# Shaping a minibinder for a loop and acidic patch on TsaE

On the bacterial tRNA threonylcarbamoyladenosine biosynthesis protein TsaE, a tyrosine-bearing loop lies beside a small hydrophobic patch with an acidic rim. A 93-residue helical minibinder was modelled over this surface.

Target sequence: MSLTCLSQSEEQTEALGRRFGRCARPGDVLLLDGELGAGKTCFARGLARGLGVPDDVPVTSPSYTLLNQYSARLPLYHFDLYRLGEADELGEIGFEECLHGGGVTLVEWSGRFPELRLEGVCVDIVPGAGASERQLTFSARGERARAWLERCRQQEDTTS

Starting binder sequence: SYALRLLRKYGFKDEGLLKFIREYFRAQGLDPNKIHTAEEMRDVRREVIEAAVAHGDLAAARNLVFVVGRFYKEREARKAFYREYRRAWRRAR

Modelled complex:
Amino acid sequence: MSLTCLSQSEEQTEALGRRFGRCARPGDVLLLDGELGAGKTCFARGLARGLGVPDDVPVTSPSYTLLNQYSARLPLYHFDLYRLGEADELGEIGFEECLHGGGVTLVEWSGRFPELRLEGVCVDIVPGAGASERQLTFSARGERARAWLERCRQQEDTTS
Amino acid sequence: SYALRLLRKYGFKDEGLLKFIREYFRAQGLDPNKIHTAEEMRDVRREVIEAAVAHGDLAAARNLVFVVGRFYKEREARKAFYREYRRAWRRAR
Repeated sequence: MSLTCLSQSEEQTEALGRRFGRCARPGDVLLLDGELGAGKTCFARGLARGLGVPDDVPVTSPSYTLLNQYSARLPLYHFDLYRLGEADELGEIGFEECLHGGGVTLVEWSGRFPELRLEGVCVDIVPGAGASERQLTFSARGERARAWLERCRQQEDTTS
Repeated sequence: SYALRLLRKYGFKDEGLLKFIREYFRAQGLDPNKIHTAEEMRDVRREVIEAAVAHGDLAAARNLVFVVGRFYKEREARKAFYREYRRAWRRAR
């Protein structure tokens, strides 16, 4: 099952992420993919804000490191696999302990290592028809991910 | 330790870790722009693991270890470094 949404702005992309953050529960995993400049950071910032990370805390993708952590109503572990050399390096530094640690895990560039077989809500962001338009495709890999996606679908913010 | 003192000064995030690497490696007689053998990294390995465990923050410790691990020339030495970190981390728990 998959769901496609169109976003017309960074604010709309962030709002989608915020919905997921508000609906998140312990152990939820989100797999975020898209080209550079596609809007992944806007979505990630939304997720962090929806979890309660304060507005004055910068939310950025890890660029030189592997992991950023934020304190909120649940810990947020933000991984970026762009610079990872080999998939087994994640296991060697204890990546799985984060997955099982009761927080929320966000993984960028997870498609680099399909052999990891990560479960989670998959979010793929691509450009839309217009310059500011983005297409976000949501799907679930695993039962926890299906439950998270369903909670987000049921939580309707219709202030249009 | 000197490593921990520098990490407290610069922090454990992207730009801070870059400054740490430049200053700490030079102080150890290592080129911060090159990879190094396990023998060359011997003192770095010990101090970095001690600093990572002493800090106590999971994300900070893993970032430090990941960044330093990239400086190992030998894949097996890098894996041994990661394993030693994980054992030390568990002991401190």

All structures and outcomes were computed rather than measured, with each substitution judged by how a predictive model rated the interface.

In the starting design, binder helix 2 met the target loop at S63, Y64 and T65. Helix 4 lay across the target's L66, L67 and I93, while helix 5 faced its acidic E86, D88, E89 and E92. Each trial was made on, and compared with, the best design up to that point, called the working design.

## Trial 1: D57→G/N63→Y

The pair D57→G/N63→Y was predicted to be harmful and was dropped. The binder's D57 had only grazed target Q69, whereas its N63 had hydrogen-bonded to the backbone of target L66 and L67. The variant could not be placed reliably on the target. A bulky tyrosine may not fit where a small amide met the backbone, but either substitution could have been responsible.

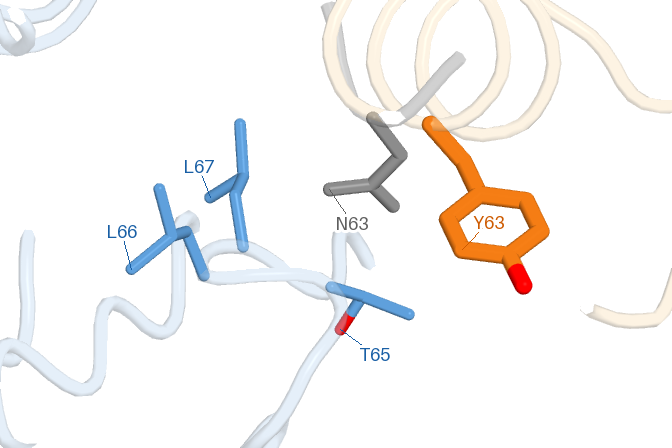
N63→Y beside target T65, L66 and L67, with the old side chain in gray, the new one in orange and target residues in blue. Each close-up shows one of several predicted models, with close polar atoms joined by dashes; the text follows the consensus of the predictions, so the two can differ.

## Trial 2: D57→P

The calculation disfavored D57→P, so the starting design stayed. Although this binder loop residue hardly reached target Q69, replacing it left the binding geometry uncertain. Proline restricts the backbone and may have distorted the approach to helix 4.

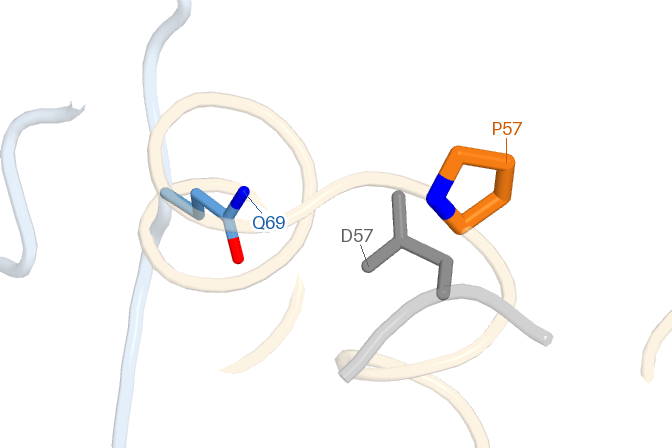
D57→P near target Q69, with the variant superimposed on the earlier design's pose.

## Trial 3: L18→K

L18→K was predicted to improve binding and entered the working design. Both side chains rested against target Y64, as lysine's long hydrocarbon stem can cover an aromatic ring while its charged tip stays solvated. Binder L17 also gained contact with Y64, and binder L58 with target Y77 and C98, so the benefit may have come from a wider resettling.

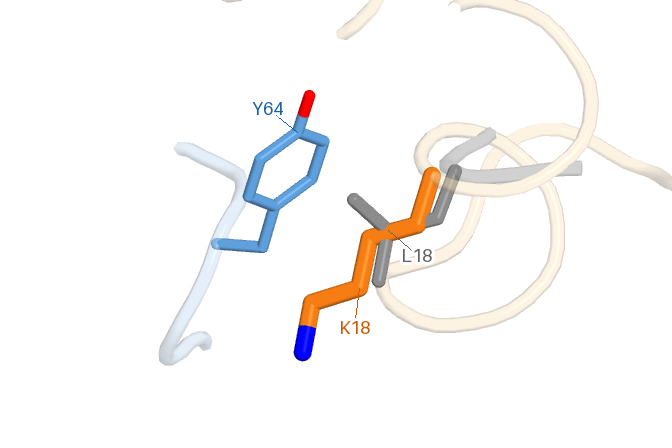
L18→K next to target Y64.

## Trial 4: Y82→M

Y82→M was predicted to be deleterious and was not kept. The binder's tyrosine had hydrogen-bonded to target E89 and lain against E89, E92 and I93. Methionine merely brushed E92, suggesting that its flexible chain did not fill the space the ring had occupied.

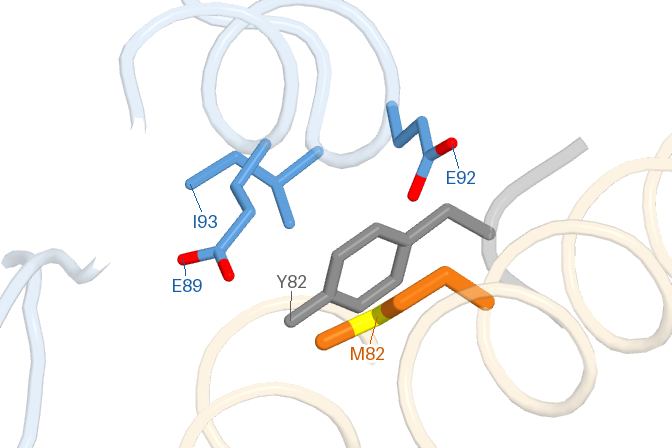
Y82→M with target E89, E92 and I93.

## Trial 5: Y82→L

The prediction for Y82→L was neutral, and the working design kept its tyrosine. Leucine gave up the hydrogen bond to target E89 but stayed against E92 and I93. Set beside methionine, this suggests that packing mattered more here than the hydroxyl group.

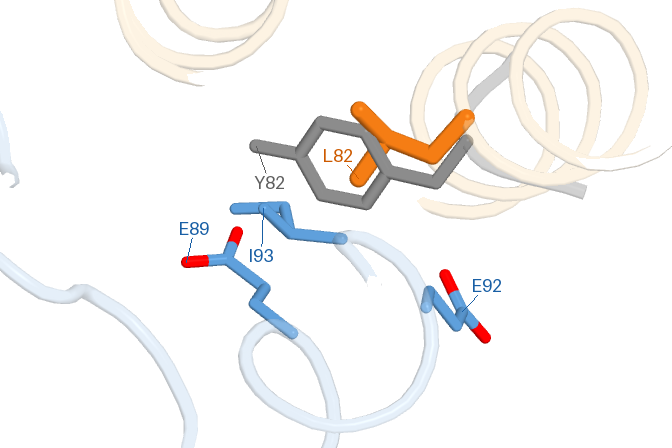
Y82→L facing target E89, E92 and I93.

## Trial 6: R62→I

R62→I was strongly favored by the calculation and was carried forward. The binder's arginine had formed a salt bridge with target E97, hydrogen-bonded to the backbone of I93 and touched G94. Isoleucine instead nestled against the target's L67 and I93. Exposed salt bridges compete with water, so covering this hydrophobic patch was probably worth more. Target E97 also found new partners in binder L58 and W89.

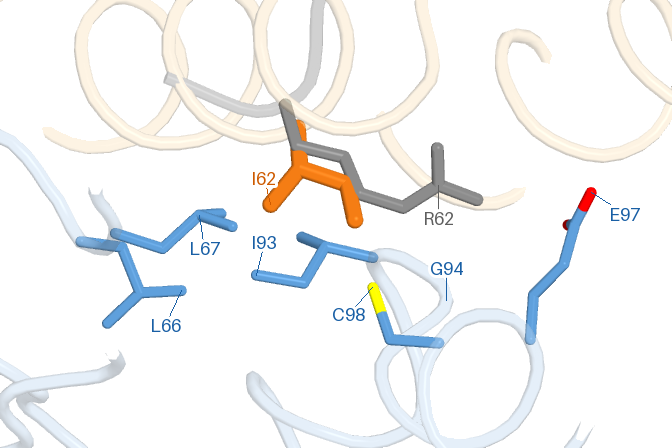
R62→I among target L66, L67, I93, G94, E97 and C98.

## Trial 7: K18→L

The reversion K18→L was predicted to impair binding, so lysine remained. Leucine still touched target Y64, but binder L17 lost its contacts with target Y64 and T65, and binder D14 lost target P62. As in trial 3, lysine seemed to act through the seating of its neighbors.

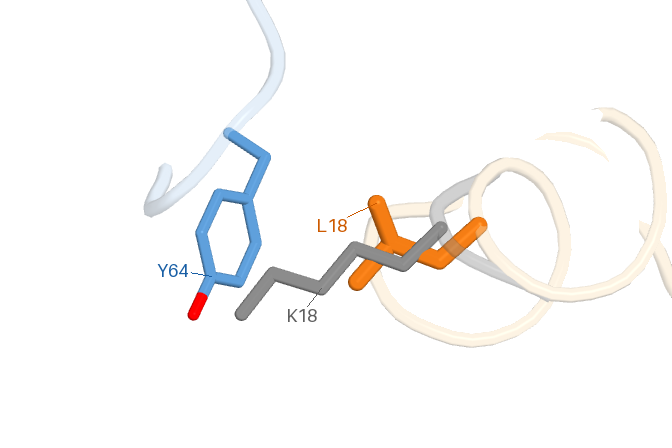
K18→L beside target Y64.

## Trial 8: K18→V/N63→H

Together, K18→V/N63→H were predicted to be very harmful, and neither was retained. Binder K18 had lain against target Y64, and binder N63 had bonded to the backbone of target L66 and L67. With both replaced, no dependable arrangement of the complex emerged. Histidine may be unable to copy the amide's hydrogen-bond geometry, although its effect cannot be separated from valine's.

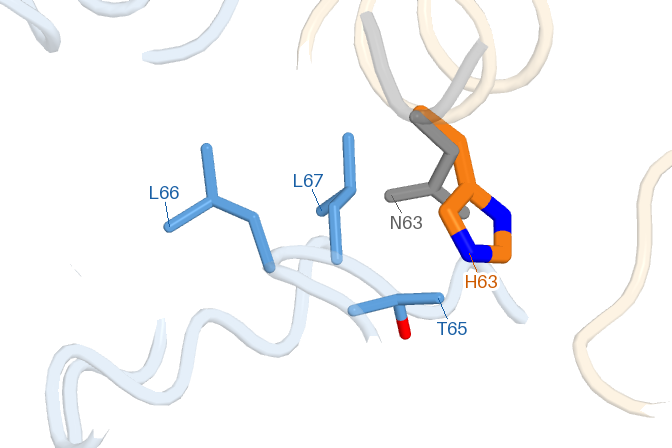
N63→H with target T65, L66 and L67.

## Trial 9: L58→R

L58→R was disfavored by the calculation and set aside. The binder's leucine had sat against target E97 and C98, both of which arginine scarcely reached. No salt bridge to E97 appeared, a reminder that a nearby opposite charge does not guarantee a pairing.

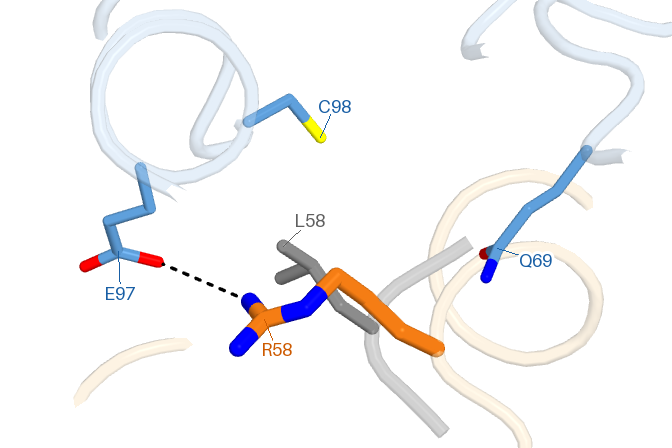
L58→R near target Q69, E97 and C98.

## Trial 10: D14→L

D14→L was predicted to be harmful and was discarded. The binder's aspartate had hydrogen-bonded to the side chains of target S63 and T65 and to the backbone from S63 to T65. Leucine's side chain cannot make such bonds, and it kept only a contact with Y64. Binder L17 also came away from the target loop.

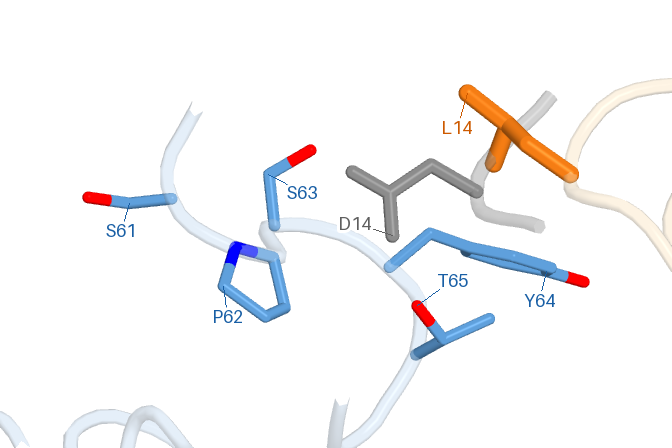
D14→L at the target segment from S61 to T65.

## Trial 11: D14→V

D14→V was predicted to be harmless, though with no advantage to displace aspartate. Valine likewise lost the hydrogen bonds and touched only target Y64, so that network was apparently dispensable. Its smaller size may fit better than leucine's, but the contacts do not explain why the two fared differently.

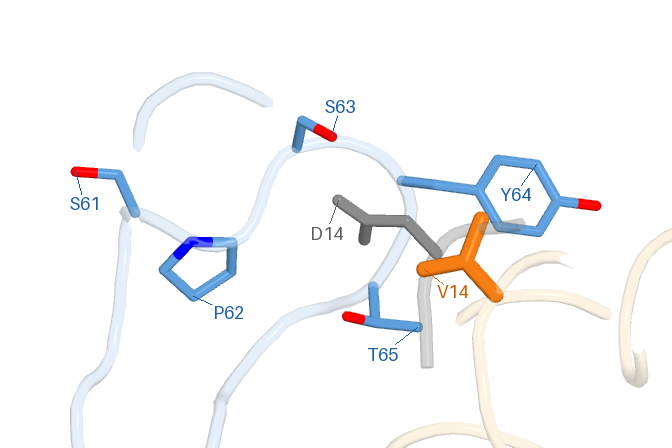
D14→V alongside target S61, P62, S63, Y64 and T65.

## Trial 12: L58→K

L58→K was predicted to impair binding, and leucine stayed. Lysine kept contact with target C98 but not E97, and the hydrogen bond from binder W89 to E97 disappeared. With arginine also disfavored, this position appeared to suit a compact nonpolar side chain better than a long cationic one.

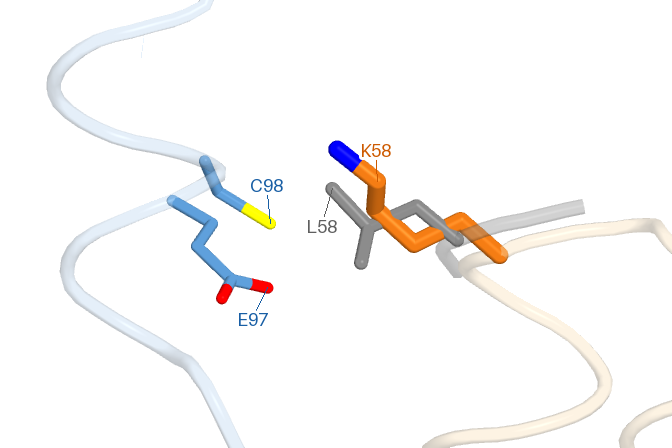
L58→K with target E97 and C98.

## Trial 13: R70→Q/Y85→W

The combination R70→Q/Y85→W was predicted to be neutral and was not adopted. At binder position 70, arginine and glutamine alike only skimmed target R83. At position 85, tryptophan turned a marginal contact with target I93 into packing and a backbone hydrogen bond. Meanwhile, binder D14 and L17 lost some contact with the target loop, so gains and losses may have cancelled.

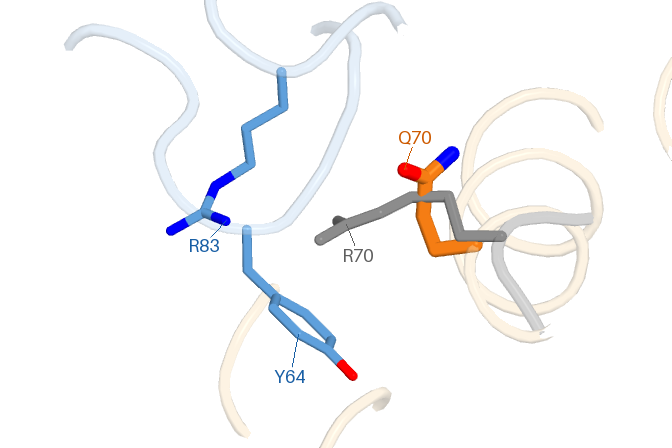
R70→Q near target Y64 and R83.

## Trial 14: F71→H/R86→H

F71→H/R86→H was predicted to be beneficial, and both substitutions joined the working design. Binder F71 had lightly touched target Y64, and H71 had no consistent target partner. Binder R86 had lain along target E92, I93 and G94 and formed a salt bridge with E97. H86 instead met G94, E96 and E97, hydrogen-bonding to the last. The contacts make position 86 the likelier contributor, but neither substitution was tested alone.

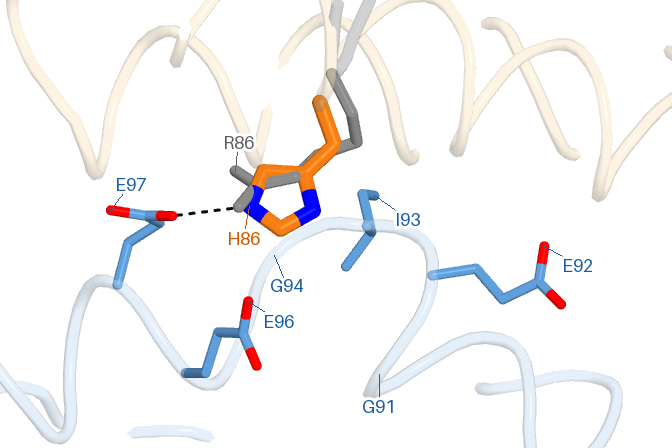
R86→H among target G91, E92, I93, G94, E96 and E97.

## Trial 15: K18→L/N63→V

The calculation heavily disfavored K18→L/N63→V, leaving the working design unchanged. The variant had no trustworthy placement on the target. Valine lacks the amide with which binder N63 had bonded to the backbone of target L66 and L67. K18→L alone had done less damage in trial 7, albeit in an earlier design, which suggests that losing asparagine added to the harm.

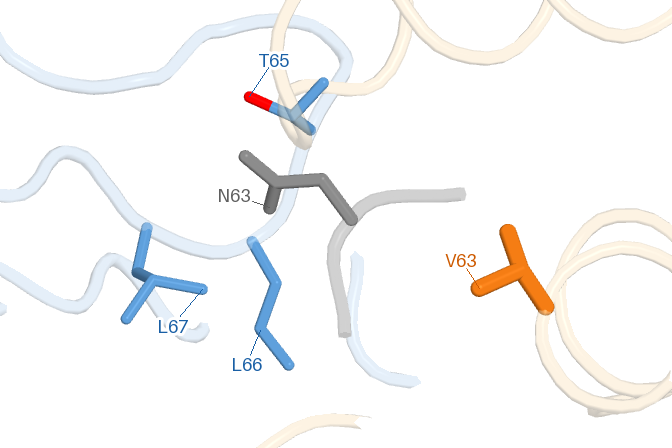
N63→V by target T65, L66 and L67, with the variant overlaid on the earlier design's pose.

## Trial 16: R75→K

R75→K was predicted to be neutral, and arginine was retained. Either binder residue lay against target E86 and formed a salt bridge with it, so a positive charge on a long side chain seemed sufficient.

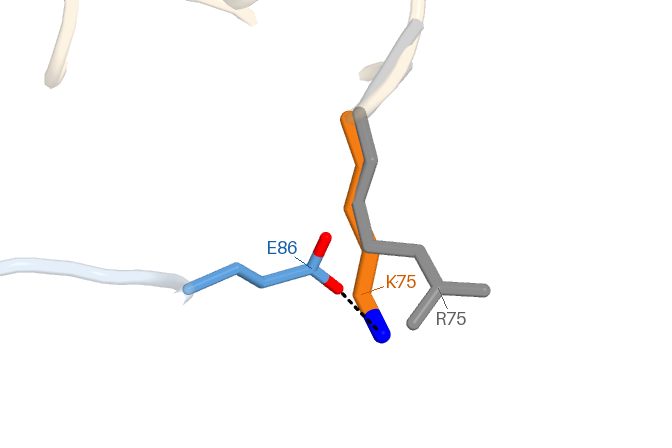
R75→K opposite target E86.

## The final design

The best design overall came from trial 14. It carried L18→K/R62→I/F71→H/R86→H and was predicted to bind far better than the starting design.

Final binder sequence: SYALRLLRKYGFKDEGLKKFIREYFRAQGLDPNKIHTAEEMRDVRREVIEAAVAHGDLAAAINLVFVVGRHYKEREARKAFYREYHRAWRRAR

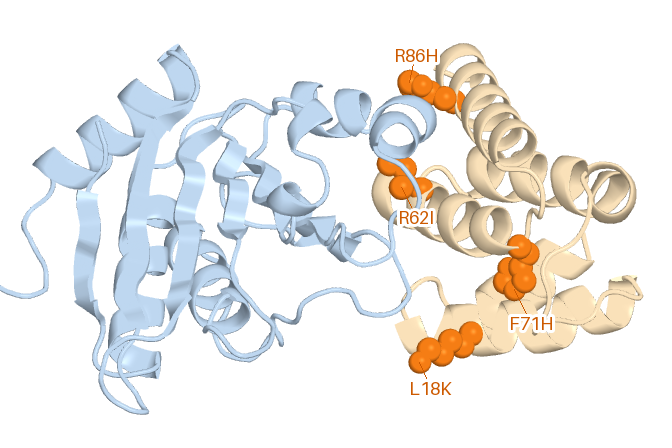
The whole final complex, with the target in pale blue, the binder in pale orange and the side chains that differ from the start as orange spheres.

## What this surface asks of a binder

At the center, the predictions favor nonpolar cover for the target's L67 and I93. Binder I62 gave the clearest gain from a single substitution, and A59, V65 and F66 shared that patch. Beside it they favor keeping binder N63, whose amide met the target backbone. Every variant lacking it fared worse, although each carried a second substitution.

At the target's Y64 loop, the predictions prefer lysine to leucine at binder position 18, and aspartate or valine to leucine at 14. Along the acidic rim, the favored design paired binder R75, R78, K79, R83 and R90 with target carboxylates, and lysine served about as well at 75. Binder position 82 suited tyrosine or leucine, both of which reached target E92 and I93. Histidines at binder positions 71 and 86 are supported only as a pair.

The predictions argue against proline at binder position 57, arginine or lysine at 58 and methionine at 82. They also caution against answering every target acid with a positive charge: near target E97, nonpolar side chains were preferred at both binder positions 58 and 62.